# Shaping a minibinder against D-aminoacyl-tRNA deacylase

The target is D-aminoacyl-tRNA deacylase from Phycisphaerae, and the binder is an 89-residue miniprotein.

Target sequence: MKAVVQRVQRASVRCGDRTESIEKGLLVLLGVARDDGIEEANWMAHRIAHLRVFPDKSQKMRHAVIDHGFDVLVISQFTLLADTSAGHRPSFPPAAPAEVAKPLYEHVVQRLQGTDGIGCVKNGMFGQHMQVELINDGPVTIMLERAPSPPHRQC

Starting design: SNDPNVIRVVIYEETVEEVEVLGKTARYVVQKVRIIQGEAERDAVLYFLSIYADDGNKLTAALDYPAEEAPSAAEALAALKDIVRMNPN

The two are predicted to dock like this:
């Protein structure tokens, strides 16, 4: 599972008549890989919530969204990670089909919504063409990658 | 094409080096780029520091500056190392 996490002053997503928007916080572009499961989703939600990219009083990146009640906007992005790795070309597992990806995407959103200390958690419409608008908050972007777990053996 | 939903990044200079942070080898990449979105173009410098965390998962911290405001490679590396040190897991 991979995420591109961008610190924003505000962000919004439009899909048809629906618009979702956040104020200060994180815009998360979430990619679900074919071999992802609940462990990867739980890890990703936890990592996003505790990501220290907000300055404290001494201007050190010591605070996360949970420390300030900042917002999170999660957008599903199947192929973005393969095309937007500007000069950094990590190896990506193939994207999961929608039937696998949608429940895991929704699980990440629900875990963030259930996390104390976060402000609003909003999401786009999975698998739809979306128009994204943002005001970047400084130059900080974080890419998070959970390597796929070995195949689960059941006998 | 000039589709405003498509962002193209043209890399015209890249440096890659290995550096140490948190007692581990990390990959530091600096790219001079032209970013094209629709009819808009801008020159930028991108800085990437990639490391595997103690749990074996990957973190890449990145900075994006307009070319005219870009810090030195050493200044950007110091800032990226600070971000990585604050996010060990």

All structures and binding effects described here are computed, and none has been tested experimentally.

The binder's fourth strand lies alongside target residues Pro139 to Glu145, held by backbone hydrogen bonds from binder Lys58, Thr60, Ala62 and Asp64. Binder Leu59 rests against target Ile142 and Leu144. From the binder's helix, Ile83 meets target Val140 and Met86 meets target Arg52 and Met61, while Asn87 in the following loop hydrogen-bonds to target Arg47 and Arg52.

Each mutant is made from the current lead, the best binder design so far, and compared with it.

## 1. E14S and S50L

When E14S and S50L are introduced into the starting design, predicted binding is greatly weakened. Neither binder Glu14, on strand 1, nor Ser50, on strand 3, has a stable target contact beforehand, and the mutant cannot be placed reliably on the target. The contacts do not explain the loss, and both mutations are dropped.

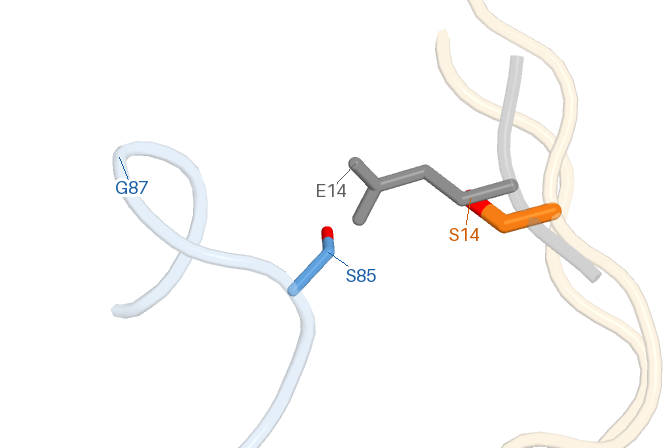
E14S near target Ser85 and Gly87, with the old side chain in gray, the new one in orange and target residues in blue. In every panel, a dashed line is a polar contact in that particular model; the text goes by what most predictions agree on, which may be fewer bonds.

## 2. Q31F and M86W

The modeled effect of Q31F with M86W is a sharp fall in target engagement, so the starting design stays. Binder Gln31, on strand 2, hydrogen-bonds to the backbone of target Gly87, which a phenylalanine side chain cannot do. Tryptophan may also be too bulky where binder Met86 meets target Arg52 and Met61. Either could explain why no convincing complex emerges.

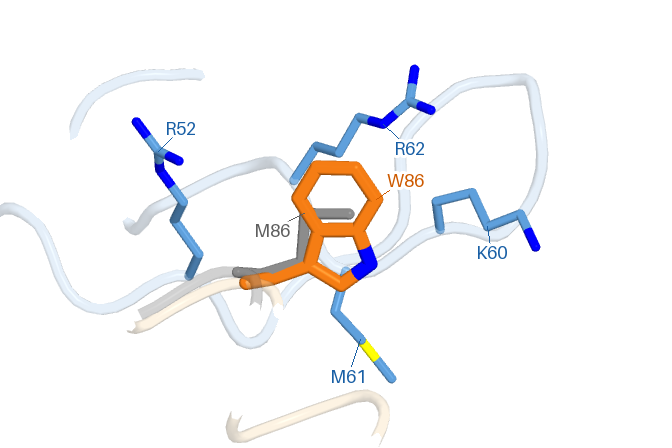
M86W beside target Arg52, Met61 and Arg62.

## 3. V9I and L46E

Between the current lead and the V9I/L46E mutant, the better predicted binder is the mutant. On binder strand 1, Val9 only grazes target Ala86, whereas the larger isoleucine reaches target Thr84 and Arg89. On strand 3, glutamate replaces an unengaged leucine and forms a salt bridge with that same arginine. Binder Arg8 also gains contact with target Asp83, and binder Glu14 and Val16 with target His88. Added packing and charge pairing may both help, and the mutations are carried forward together.

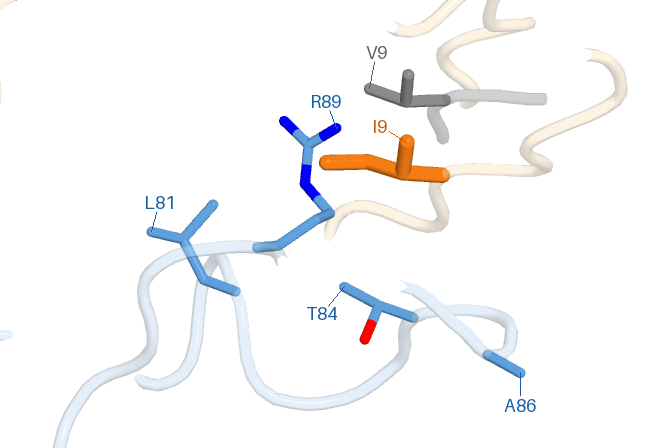
V9I among target Leu81, Thr84, Ala86 and Arg89.

## 4. E14Q

For predicted binding, E14Q is harmful and is not kept. Binder Glu14 now hydrogen-bonds to both the backbone and side chain of target His88, while glutamine holds no lasting contact. Binder Ile9, Val16 and Gln31 each lose a contact too. Since the two side chains are similar in size, the carboxylate probably helps secure this target loop.

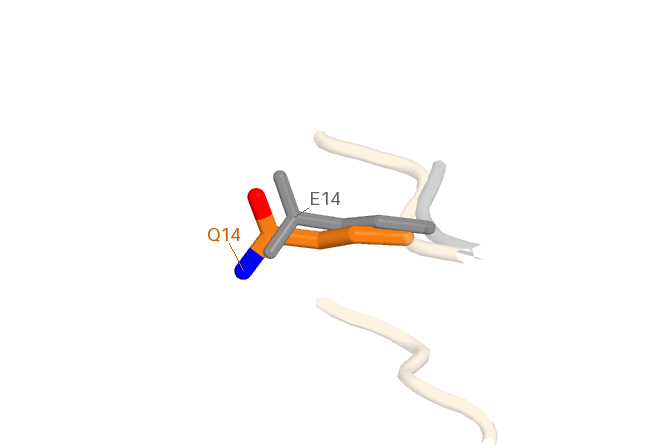
E14Q with the old binder overlaid on the new pose and no target residue near enough to draw.

## 5. R8N

According to the model, R8N probably leaves recognition of the target intact. On binder strand 1, Arg8 forms a salt bridge with target Asp83 that the short, neutral asparagine gives up. Meanwhile, binder Asn5 picks up target His129. The bridge may be dispensable or its loss offset, and the current lead stands.

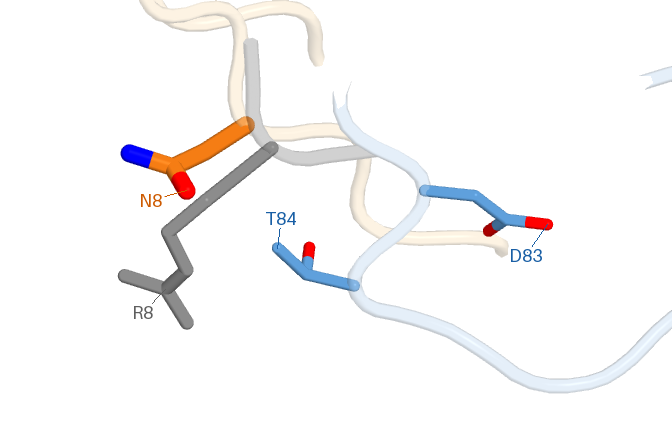
R8N near target Asp83 and Thr84.

## 6. Q31E

Introducing Q31E weakens predicted binding, so glutamine stays. The hydrogen bond from binder Gln31 to target Arg89 becomes a salt bridge, but binder Ile9 and Ile83 lose their packing against target Thr84 and Val140, respectively. The arginine already pairs with binder Glu46, so a second acid may add little while disturbing the fit.

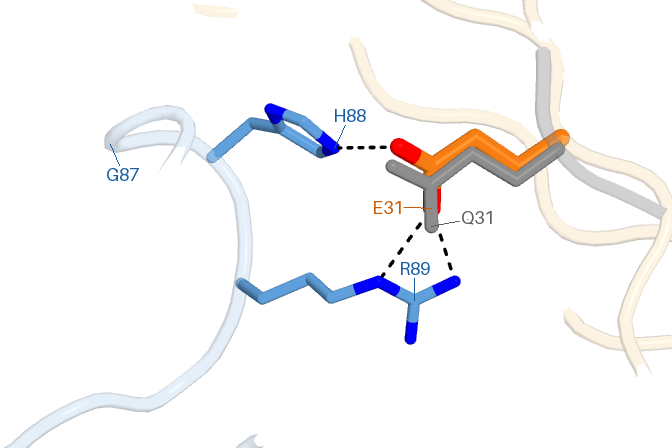
Q31E beside target Gly87, His88 and Arg89.

## 7. V33Q and N87W

With V33Q and N87W, computed target engagement drops steeply, and the pair is discarded. Binder Val33, on strand 2, only brushes target Arg89, but binder Asn87 nestles against target Arg52 and hydrogen-bonds to its backbone. Tryptophan may not fit there, although the mutant yields no dependable pose and neither mutation is tested alone.

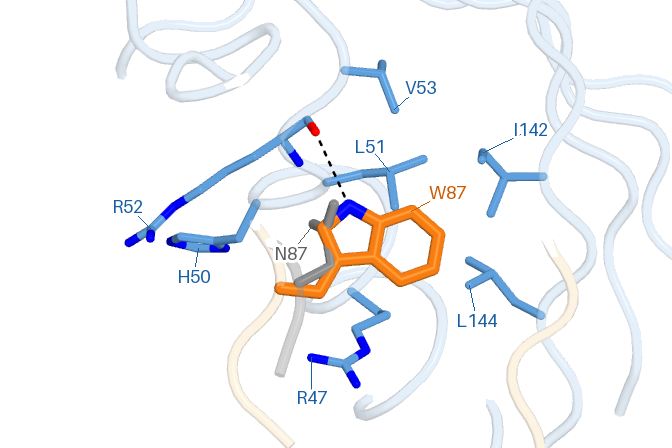
N87W among target Arg47, His50, Leu51 and Arg52.

## 8. L59F

Of the current lead and the L59F mutant, the mutant is expected to bind better, and it becomes the new lead. Phenylalanine keeps the contacts that binder Leu59 makes with target Ile142 and Leu144 and adds target Arg47 and Leu51. The ring probably fills this largely hydrophobic pocket more completely, outweighing the packing lost at binder Arg8 and Ile9.

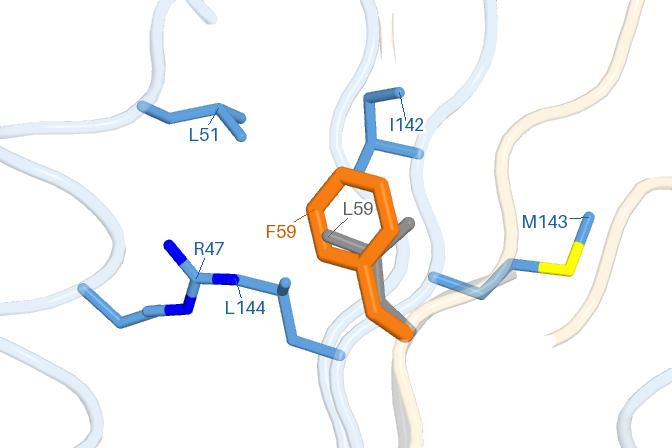
L59F among target Arg47, Leu51, Ile142 and Leu144.

## 9. R8L and N87R

Together, R8L and N87R are very harmful to predicted binding, and neither is kept. Binder Arg8 has no persistent contact in the current lead, whereas binder Asn87 still engages target Arg47 and Arg52. Another arginine between those two could bring crowding and repulsion, but with two changes and no reliable pose, that remains an inference.

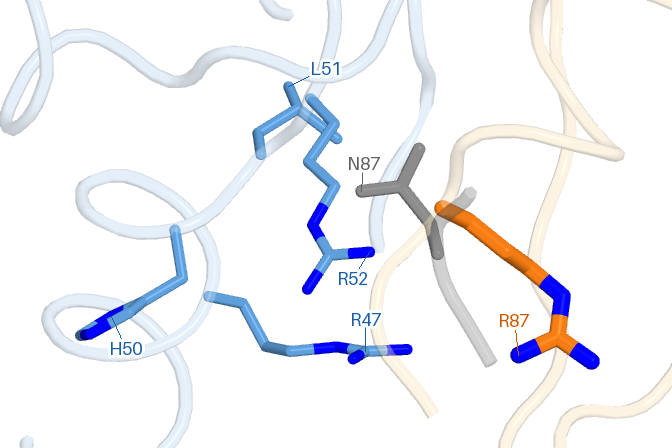
N87R beside target Arg47, His50, Leu51 and Arg52.

## 10. N2K

The model suggests that N2K leaves target recognition about the same. This position lies in the binder's N-terminal loop, where neither asparagine nor lysine engages the target, so the added charge presumably has no partner. The current lead is retained.

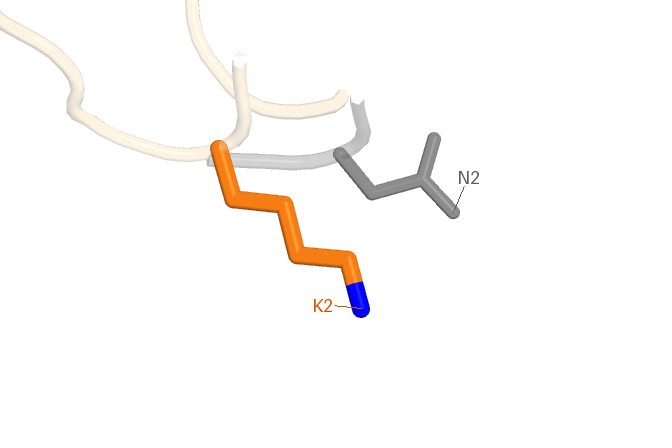
N2K with the old binder overlaid on the new pose and no target residue within drawing range.

## 11. A53D and D64H

When A53D and D64H enter the current lead, predicted binding improves, and both are carried forward. Binder position 53, on strand 3, has no stable target contact before or after. Binder His64 makes the same backbone hydrogen bond to target Pro139 as the aspartate it replaces. The contacts reveal neither the cause of the gain nor which mutation supplies it.

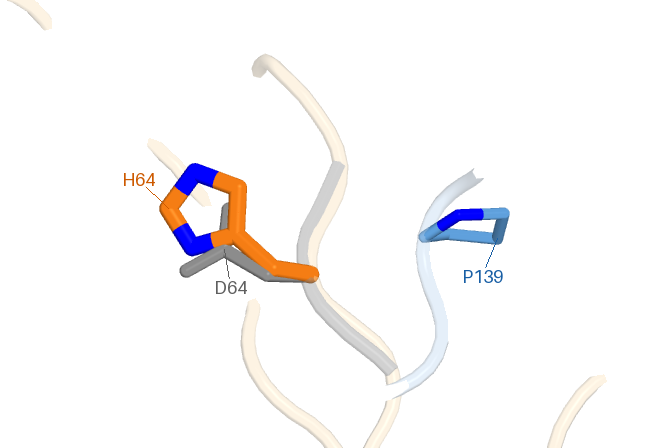
D64H next to target Pro139.

## 12. K58R

Modeled target engagement with K58R is comparable to that of the current lead, which stays. Binder Arg58 preserves the backbone bond to target Glu145 and adds packing and a salt bridge with it. It also approaches target Lys2, so repulsion may cancel the benefit.

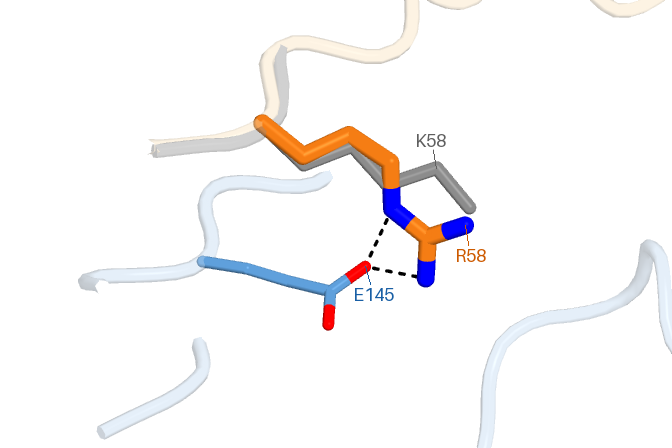
K58R next to target Glu145.

## 13. F59D

Set against the F59D mutant, the current lead is by far the better predicted binder and remains in place. Binder Phe59 sits against target Arg47, Leu51, Ile142 and Leu144, while the mutant finds no credible bound position. Aspartate probably leaves the pocket underfilled and places a charge among nonpolar side chains, despite the nearby arginine.

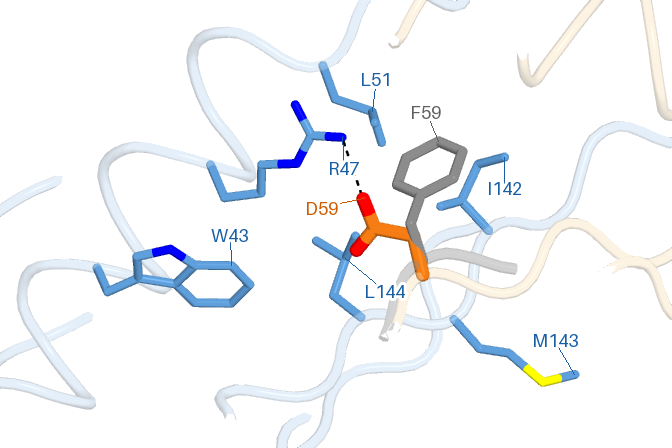
F59D among target Trp43, Arg47, Leu51, Ile142 and Leu144.

## 14. Q31V and N57V

Q31V with N57V badly damages predicted binding and is set aside. Binder Gln31 now only skims target His88 and Arg89, and valine loses even that. On strand 4, binder Val57 still touches target Trp43 and Arg146 but lacks the asparagine's hydrogen bond to the backbone of target Ala147. Losing either amide could contribute.

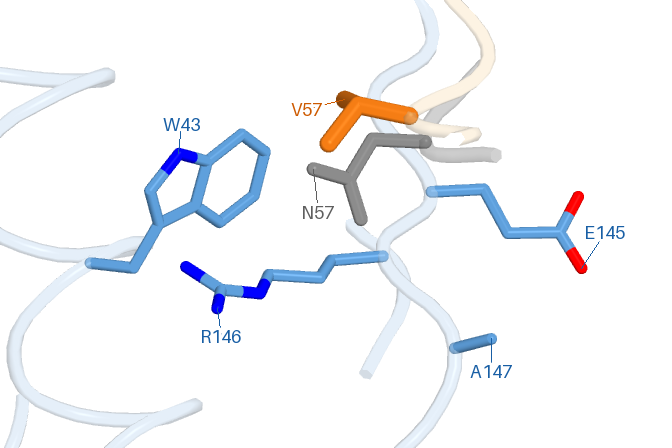
N57V near target Trp43, Arg146 and Ala147.

## 15. T60V

In the model, T60V probably makes little difference to recognition, and it is not adopted. Binder Thr60 and its replacement both pair with the backbone of target Met143 and lie against that residue. The two share a branched shape, suggesting that the hydroxyl matters little.

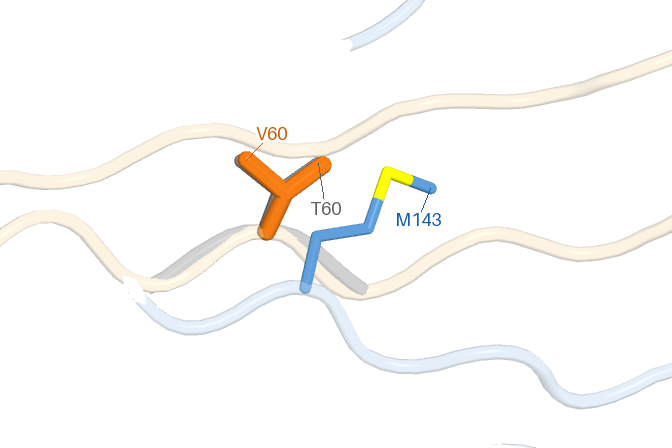
T60V next to target Met143.

## 16. F59Y and N87D

Adding F59Y and N87D greatly weakens predicted binding, so both are dropped. Binder Tyr59 hydrogen-bonds to target Arg47 and reaches target Trp43, but loses target Leu51 and Ile142. Binder Asp87 trades the asparagine's hydrogen bonds for a salt bridge with target Arg52. Binder Asn57 and Met86 lose packing, although new contacts appear at target His88 and Pro90. The added polar groups may pull the interface out of its close fit, but their effects cannot be separated.

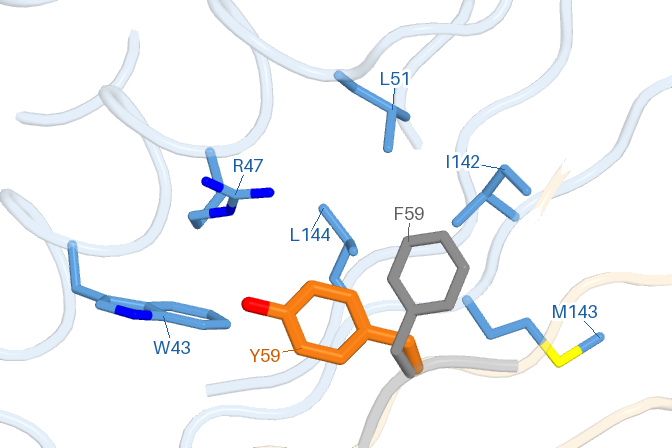
F59Y among target Trp43, Arg47, Leu51, Ile142 and Leu144.

## 17. I83W

The computed effect of I83W is a large loss of target engagement, so isoleucine stays. Binder Ile83 rests on target Val140, while the mutant has no well-defined pose. The much larger indole probably cannot fit between the binder's helix and the target.

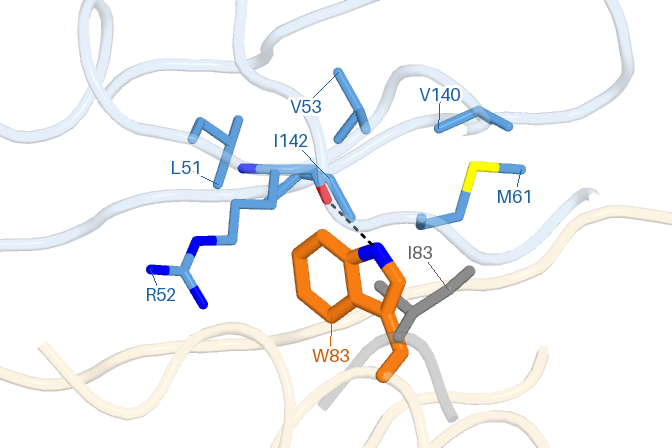
I83W among target Leu51, Met61, Val140 and Ile142.

## The resulting design

The best design overall carries V9I, L46E, A53D, L59F and D64H. It is predicted to bind far better than the start, with a confidently modeled interface.

Final sequence: SNDPNVIRIVIYEETVEEVEVLGKTARYVVQKVRIIQGEAERDAVEYFLSIYDDDGNKFTAALHYPAEEAPSAAEALAALKDIVRMNPN

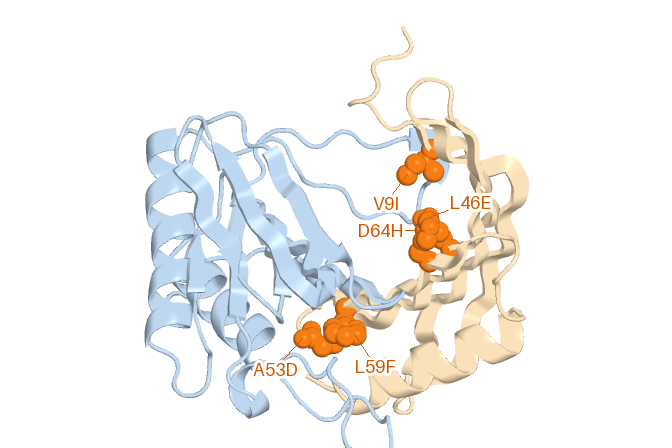
The whole final complex, with the target in pale blue, the binder in pale orange and the mutated side chains as orange spheres.

## What this target wants from a binder

The predictions favor a strand paired with target Pro139 to Glu145 through the backbone of binder positions 58, 60, 62 and 64. Side chains there have some freedom, as the changes at 58, 60 and 64 show. Binder position 59 is more selective and does best with phenylalanine, which reaches target Leu51, Ile142 and Leu144.

At the target's His88 and Arg89 loop, the models favor binder Glu14 and a neutral Gln31, along with hydrophobic Ile9 and acidic Glu46, which are tested only as a pair. Binder Asp53 and His64 are also favored jointly, for unclear reasons.

The predictions argue against an acid at binder position 31 or 59 and a bulky ring at 83. They also support keeping binder Asn57, Met86 and Asn87, although that evidence comes only from double mutants. Avoid gaining a salt bridge at the cost of existing packing.